# Shaping a minibinder against ribosomal protein uL11

The surface that this 88-residue minibinder covered on mammalian uL11, a protein of the large ribosomal subunit, ran from the edge of a β-sheet across neighboring helices and loops. Every structure and every change in binding described here was computed by a structure prediction model, and none was measured.

Target sequence: MPPKFDPNEIKVVYLRCTGGEVGATSALAPKIGPLGLSPKKVGDDIAKATGDWKGLRITVKLTIQNRQAQIEVVPSASAPIIRALKEPPRDKKKQKNIKHSGNITFDEIVNIARQMRHRSLARELSGTIKEILGTTQSVGCNVDSWHPHDIIDDINNGVVECPAS

Starting binder: GRYTEEEEEEFYEKVFERLKDRLEEYKKKGYTIKYKPIPIIDLDDDDDDDEELALDIIVKDKNGNVVQTYIIRVPENNPNYIEIYKSQ

Predicted starting complex, target first:
């Protein structure tokens, strides 16, 4: 396929990295170099933009136009859940896919649901809360010392009332 | 890719099951649905095998206007799960 380059064309690239860290620019170069971007500069900008997620694995969206990149952090729900657990720092060299255990409060679940509301499939906040509880169950954590599925059942049965907003 | 053919098939089956009713509603309206694989570059991994199980779903009406998009991916910190987001 012959290469075509239009600097006015909008290109979107998704990345995974550790927040606050300058990642492997060798992985960036083949994808963004032909678009007129410096992999080193973009890597530095990503590290700066992801500072709130220091030490956590997150996803970043690059929107590229006119040889410039706009950076947007678009984490999954698991990232704010794990951040809320306040686990001790881990050695990245030894483990990449850590199963978590721990406890998070229902108030924190609600706050995460509010942060994720605009990307949620749910029609109302209670549905988004149930989505976050499902992620919490998959991560392996309890909520107020209960299994997340029990709280989901209580929301469905009307035993637990969720805020409207 | 990085995943077996069976793992890729399981990923697509989960996506279809989660969105089944919405996709059927779109089809009843005569809307078109396109599935676009998303390359996700892993900056923490020096291995150049960076294929991820991620998918962009684009729904267009009869006139070709985008009415909804979804992004589906395996979470960064929870590899045993899939997540579906509106990506507008």
């Amino acid at each position: 396929m012959p290469p075509k380059f239009d600097p006015n064309e909008i290109k979107v690239v998704y990345l995974r990295c550790t927040g606050g860290e300058v990642g492997a620019t060798s992985a960036l170069a083949p994808k963004i170099g032909p678009l007129g971007l410096s992999p080193k500069k973009v890597g530095d900008d990503i590290a700066k933009a992801t500072g709130d997620w220091k030490g956590l694995r997150i996803t970043v969206k690059l929107t590229i136009q006119n040889r410039q990149a706009q950076i947007e952090v678009v984490p999954s729900a698991s990232a704010p859940i794990i951040r809320a657990l306040k686990e001790p720092p881990r050695d990245k060299k030894k483990q990449k896919n850590i199963k978590h255990s721990g406890n998070i409060t229902f108030d924190e679940i609600v706050n995460i649901a509010r942060q994720m509301r605009h990307r949620s499939l749910a029609r109302e906040l209670s549905g988004t809360i149930k989505e976050i509880l499902g992620t919490t169950q998959s991560v392996g954590c309890n909520v107020d010392s209960w299994h997340p599925h029990d709280i989901i059942d209580d929301i469905n049965n009307g035993v637990v009332e969720c805020p409207a907003s | 890719g990085r995943y077996t053919e069976e793992e890729e098939e399981e990923f697509y089956e989960k996506v279809f099951e989660r969105l089944k009713d919405r996709l059927e509603e779109y089809k009843k309206k005569g809307y078109t649905i396109k599935y676009k694989p998303i390359p996700i570059i892993d900056l923490d991994d020096d291995d150049d095998d960076d294929e991820e199980l991620a998918l962009d779903i684009i729904v267009k009406d009869k006139n070709g206007n985008v009415v909804q998009t979804y992004i589906i991916r395996v979470p960064e910190n929870n590899p045993n799960y899939i997540e579906i987001y509106k990506s507008q």

Each mutant was built on the best design so far, called the parent, and compared with it.

## The sheet edge and its flanking loops

The first mutant changed N to L at position 77 and P to F at position 79, and predicted affinity held steady. Binder N77 had hydrogen-bonded to the backbone of target R57 and touched I82, while binder P79 had rested on target N97. Neither replacement found a lasting partner, so those contacts were perhaps dispensable or offset elsewhere. The parent was kept.

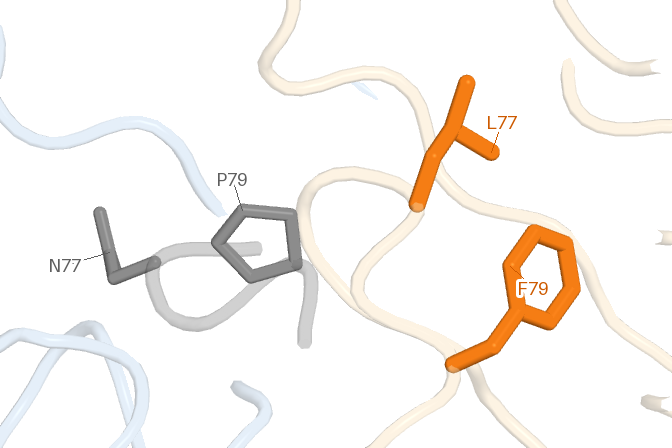
N to L at 77 and P to F at 79, with the old binder overlaid on the new pose, old side chains gray and new ones orange; target residues, blue in these close-ups, are too distant to appear. These views use one predicted model apiece and draw its polar contacts as dashes; some don't hold up in repeat predictions, and the text doesn't count them.

With I to T at position 40 and K to Y at position 86, predicted affinity fell. The smaller threonine still lay against target Y14, L15 and R16. The tyrosine touched target R119 and L121 but lacked the lysine's backbone hydrogen bond to R119, and the pose shifted. Either mutation could have been responsible.

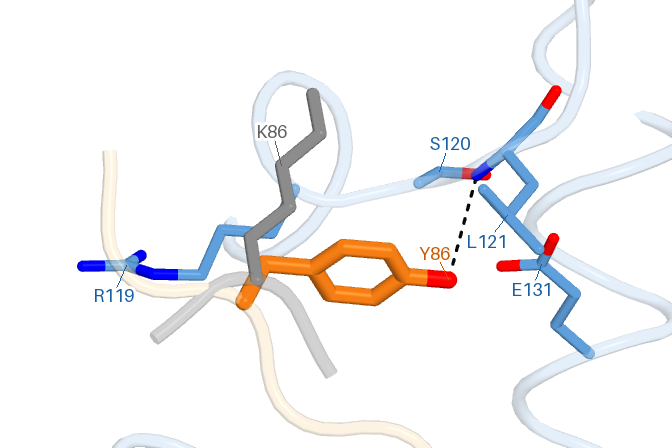
K to Y at 86 near target R119, S120, L121 and E131, with the old binder overlaid.

Changing I to L at position 38 and I to Q at position 71 raised predicted affinity. Both positions stayed packed against target Y14, and the glutamine added a hydrogen bond to it. A tyrosine offers a polar hydroxyl as well as a ring, which may explain why an amide suited this spot. This mutant became the parent.

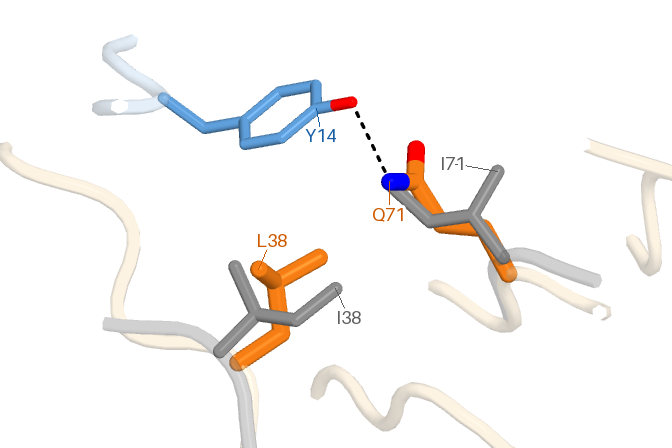
I to Q at 71 and I to L at 38 beside target Y14.

Predicted affinity fell for I to D at position 41, R to Y at position 73 and Y to F at position 85. Binder D41 kept its strand's backbone bonds to target Y14 and R16 and formed a salt bridge with K31, but gave up packing on L15 and A27. Binder Y73 touched only target V74, and binder F85 kept the tyrosine's neighbors. The new salt bridge may have been a poor exchange for nonpolar contact.

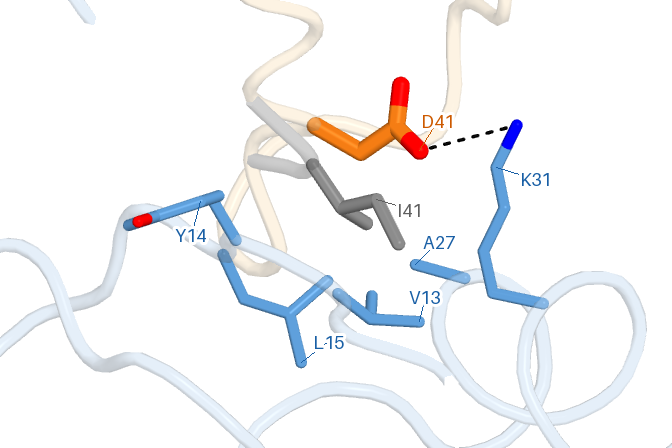
I to D at 41 among target V13, Y14, L15, A27 and K31.

The next mutant combined I to M at position 40, D to S at position 45 and R to I at position 73, and predicted affinity rose. The longer methionine reached target T59 while keeping Y14, L15 and R16. Isoleucine removed a positive charge that had sat near target R16 and R119, plausibly easing repulsion, and the serine only grazed target K94. In the shifted pose, binder P39 gained a backbone bond with target Y14. All three mutations were carried forward, their separate contributions unresolved.

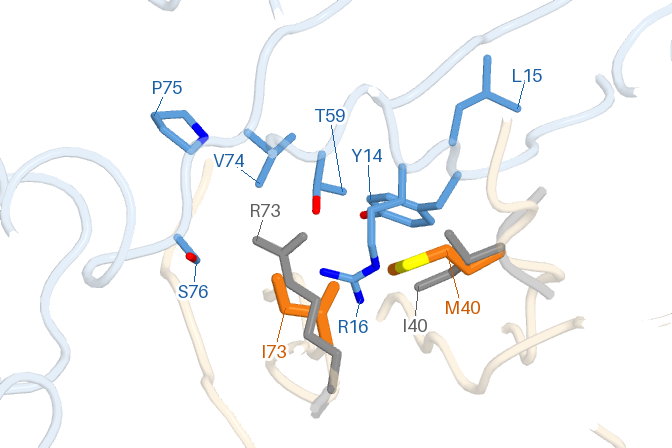
I to M at 40 and R to I at 73, with target Y14, L15, R16, T59, V74, P75 and S76.

## Nonpolar contacts around the paired strand

Predicted affinity fell sharply with L to Y at position 19, K to L at position 36 and L to N at position 43. Binder L43 had nestled against target L15, C17 and L28 and made a backbone bond with R16. The polar asparagine merely brushed target A24, and the binder's strand slid along the sheet edge. Binder Y19 still met target L121, and position 36 had little contact to lose, so suspicion fell on position 43.

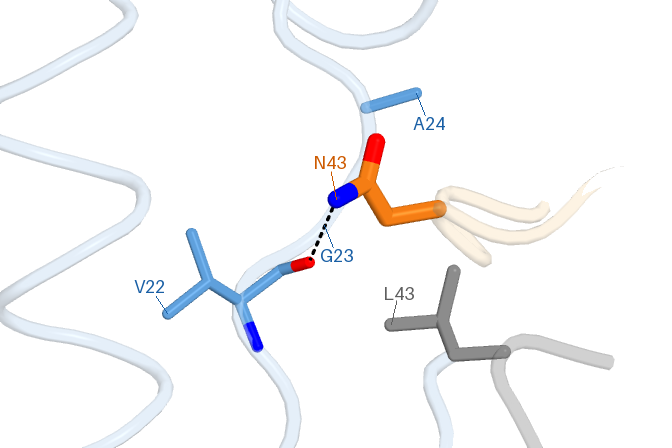
L to N at 43 near target V22, G23 and A24, with the old binder overlaid.

Mutating L to I at position 38, Q to M at position 71 and N to G at position 77 lowered predicted affinity. Methionine packed on target Y14 but could not replace the glutamine's hydrogen bonds to Y14, E72 and R119, a plausible cost. The isoleucine also lost target V12, and the glycine lost target S138 and V139.

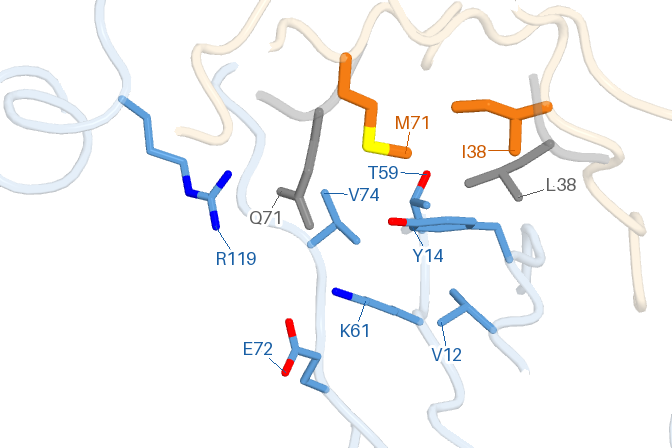
Q to M at 71 and L to I at 38, with target V12, Y14, T59, K61, E72, V74 and R119.

L to E at position 19, together with P to E at position 39, produced a large fall in predicted affinity. Binder E19, in the first helix, no longer touched target L121. Binder E39 kept the backbone bond to target Y14 but traded packing on V13 for a salt bridge with K31. Both mutations put a charge where a nonpolar contact had been, which probably explained the loss.

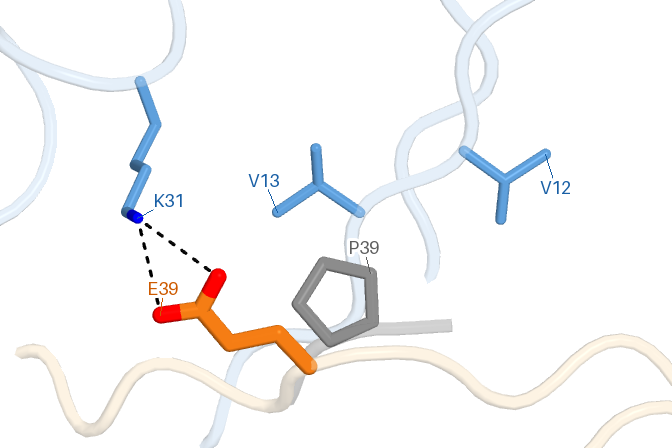
P to E at 39 beside target V12, V13 and K31.

## The loop around target L121

Predicted affinity fell with the lone mutation K to Q at position 86. The glutamine preserved the lysine's contacts with target R119, S120 and L121, and even added a hydrogen bond to the S120 backbone. Binder Q71 and N77 lost hydrogen bonds elsewhere, but the local contacts did not explain the result.

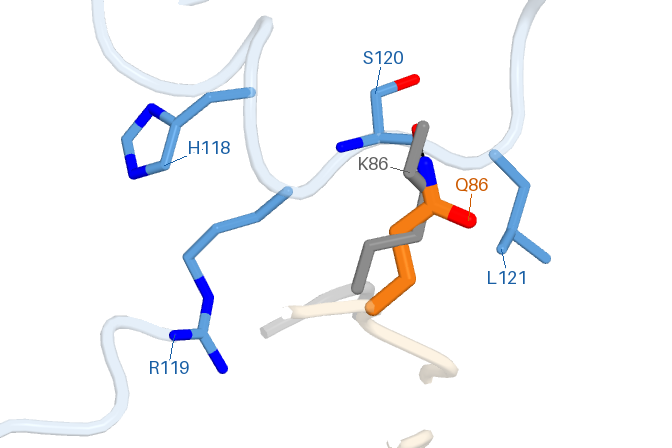
K to Q at 86 beside target H118, R119, S120 and L121.

R to G at position 18 with R to K at position 22 lowered predicted affinity. Binder R18 had hardly reached target L121, whereas binder R22 had packed on it and hydrogen-bonded to its backbone. Neither replacement held a contact. Lysine kept the charge but may have lacked the reach, and glycine may have loosened the helix.

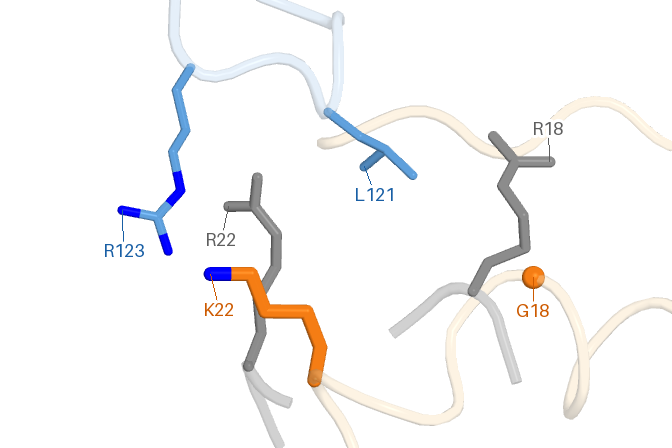
R to K at 22 and R to G at 18 near target L121 and R123.

## The binder's acidic loops

When D went to Q at position 50 and E to W at position 76, predicted affinity fell. Binder D50 had formed a salt bridge with target K96. Binder E76 had formed one with target R57 while packing on R16. Both new residues lost touch with the target, suggesting that this basic surface preferred acidic partners.

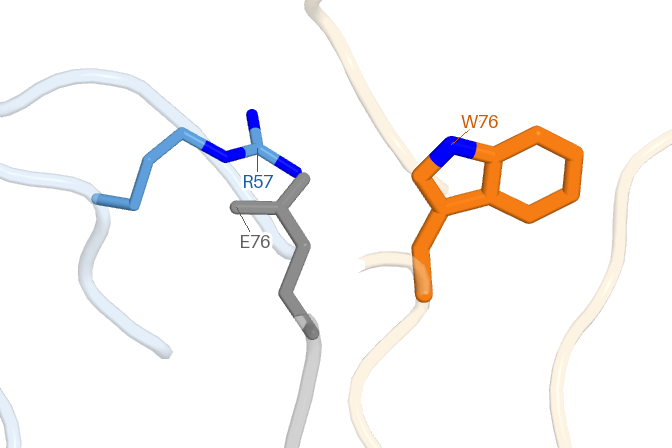
E to W at 76 near target R57, with the old binder overlaid.

Replacing D with P at position 46 brought a fall in predicted affinity. A salt bridge to target K93 gave way to packing on A24 and A27. Proline restricts the backbone and may have redirected the loop, since the pose moved and binder L38 and P39 left target V12 and V13.

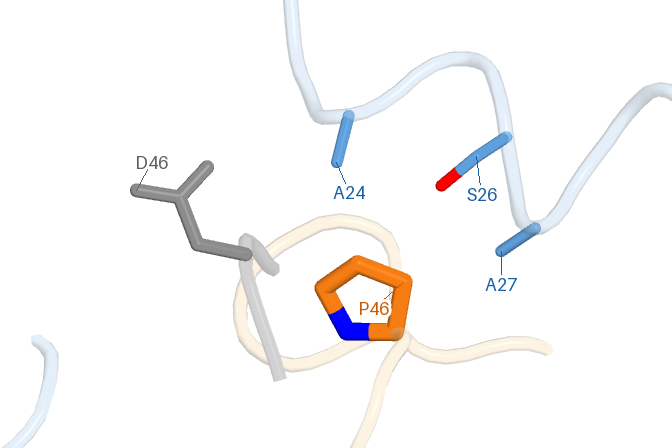
D to P at 46 near target A24, S26 and A27, with the old binder overlaid.

## The paired strand and the rim of the site

Predicted affinity fell steeply for R to W at position 18 and I to Q at position 41. The tryptophan packed on target L121. The glutamine kept the strand's backbone bonds but exchanged target V13, L15 and K31 for A27 alone. As with the earlier aspartate, a polar residue at 41 seemed a poor fit, though neither was tested alone.

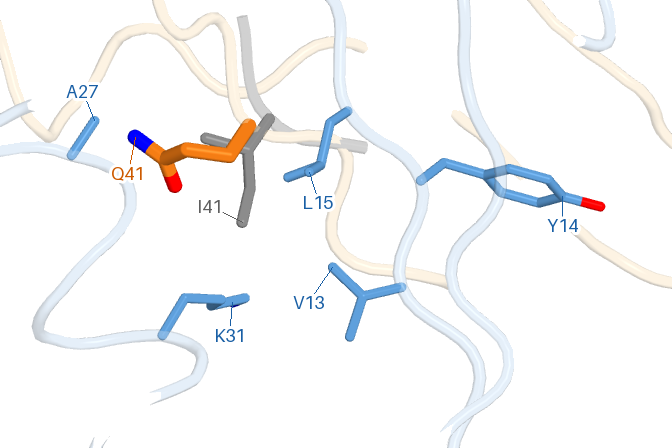
I to Q at 41 among target V13, Y14, L15, A27 and K31.

A mutant with R to F at position 22, D to Q at position 44 and K to D at position 86 showed a large fall in predicted affinity. Phenylalanine touched target L121 without the arginine's hydrogen bond. Glutamine turned a salt bridge with target R57 into a neutral hydrogen bond, and binder D86 lost its hold on the target altogether. The pose shifted, and the damage may have been shared.

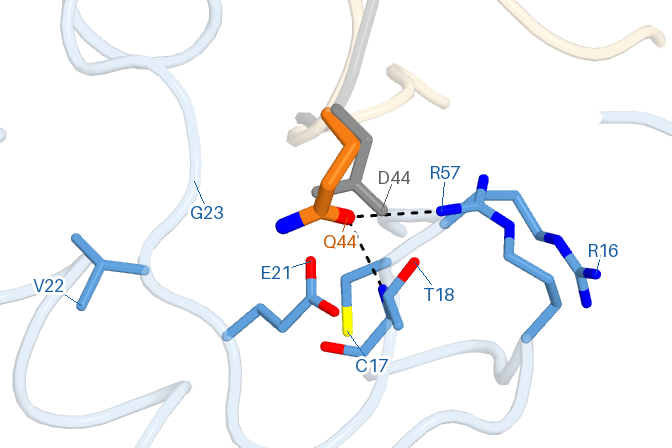
D to Q at 44 with target R16, C17, T18, E21, V22, G23 and R57.

M to I at position 40 plus E to D at position 51 lowered predicted affinity. Position 51 had no stable partner in either form. The isoleucine fell short of target T59, and in the altered pose binder P39 lost its backbone bond to target Y14. Methionine's length therefore looked useful.

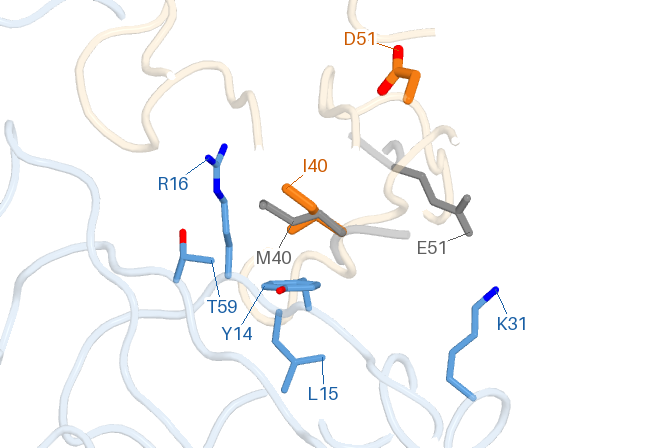
M to I at 40 and E to D at 51, with target Y14, L15, R16, K31 and T59.

On its own, L to H at position 43 made predicted affinity fall. Histidine abandoned target L15, C17 and L28 and only skimmed E21 through A24. Binder P39 paired with target R16 instead of Y14, echoing the slippage seen with asparagine. The leucine apparently held the strand in register.

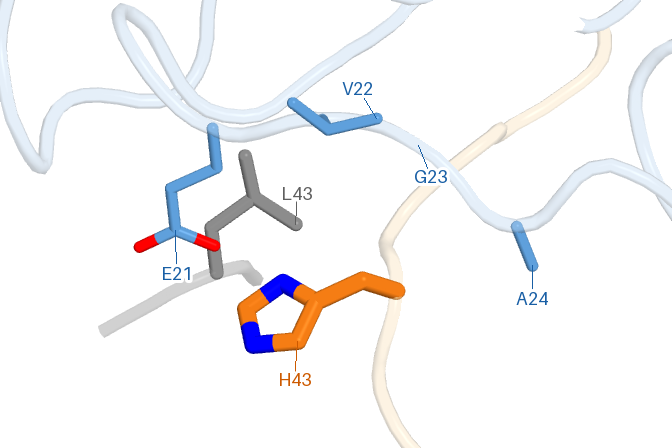
L to H at 43 near target E21, V22, G23 and A24, with the old binder overlaid.

With P to N at position 75, predicted affinity rose. The proline had no regular partner, whereas the asparagine hydrogen-bonded to target S78, and binder Y81 settled against target G134 and T135. The new polar contact, a freer backbone or both may have helped. This mutant became the parent.

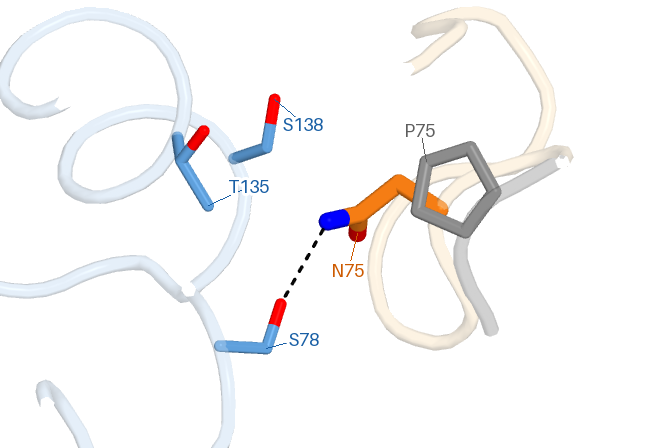
P to N at 75 with target S78, T135 and S138.

Changing only L to I at position 38 left predicted affinity essentially level. The isoleucine kept target V12 and Y14 and added V13, so either nonpolar shape seemed to serve. This hinted that position 71 had mattered more in the mutants that changed both. The parent was retained.

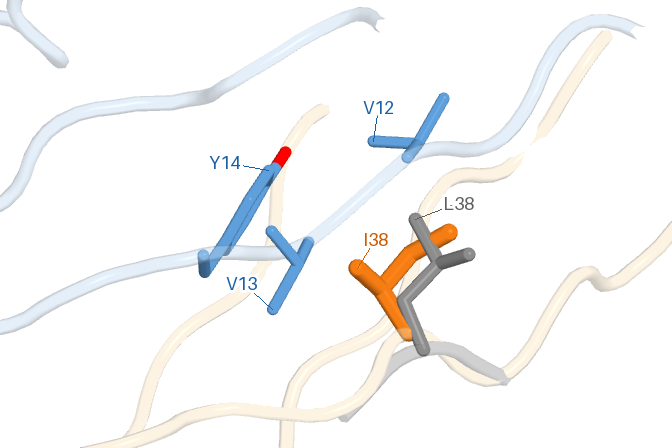
L to I at 38 beside target V12, V13 and Y14.

## The whole interface

The best design carried L38, M40, S45, Q71, I73 and N75. Its predicted affinity stood far above that of the starting binder, and its interface was modelled with confidence.

Final binder: GRYTEEEEEEFYEKVFERLKDRLEEYKKKGYTIKYKPLPMIDLDSDDDDDEELALDIIVKDKNGNVVQTYQIIVNENNPNYIEIYKSQ

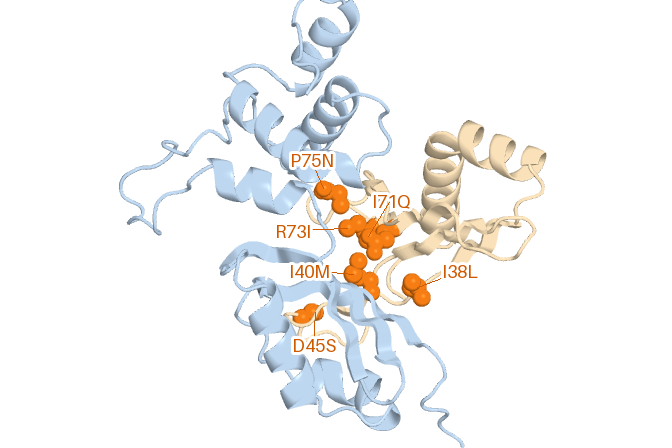
The final complex, with the target pale blue, the binder pale orange and side chains that differ from the start as orange spheres.

The predictions favored a binder strand paired with the backbone of target Y14 and R16 and lined with nonpolar side chains: L or I at 38, P at 39, a long M at 40, I at 41 and L at 43. Around it, they favored Q71 hydrogen-bonding to target Y14, E72 and R119, an uncharged I73, and N75 reaching target S78. Binder D44 and E76 supplied negative charge opposite target R57, while binder L19, R22 and K86 held the loop around target L121. Several of these preferences rested on combined mutations.

The changes to avoid, by the same predictions, were polar residues at 41 or 43, glutamates at 19 and 39 together, proline at 46, and replacements for K86 or the acidic residues that formed salt bridges. New salt bridges to target K31 did not rescue mutants that had given up nonpolar packing.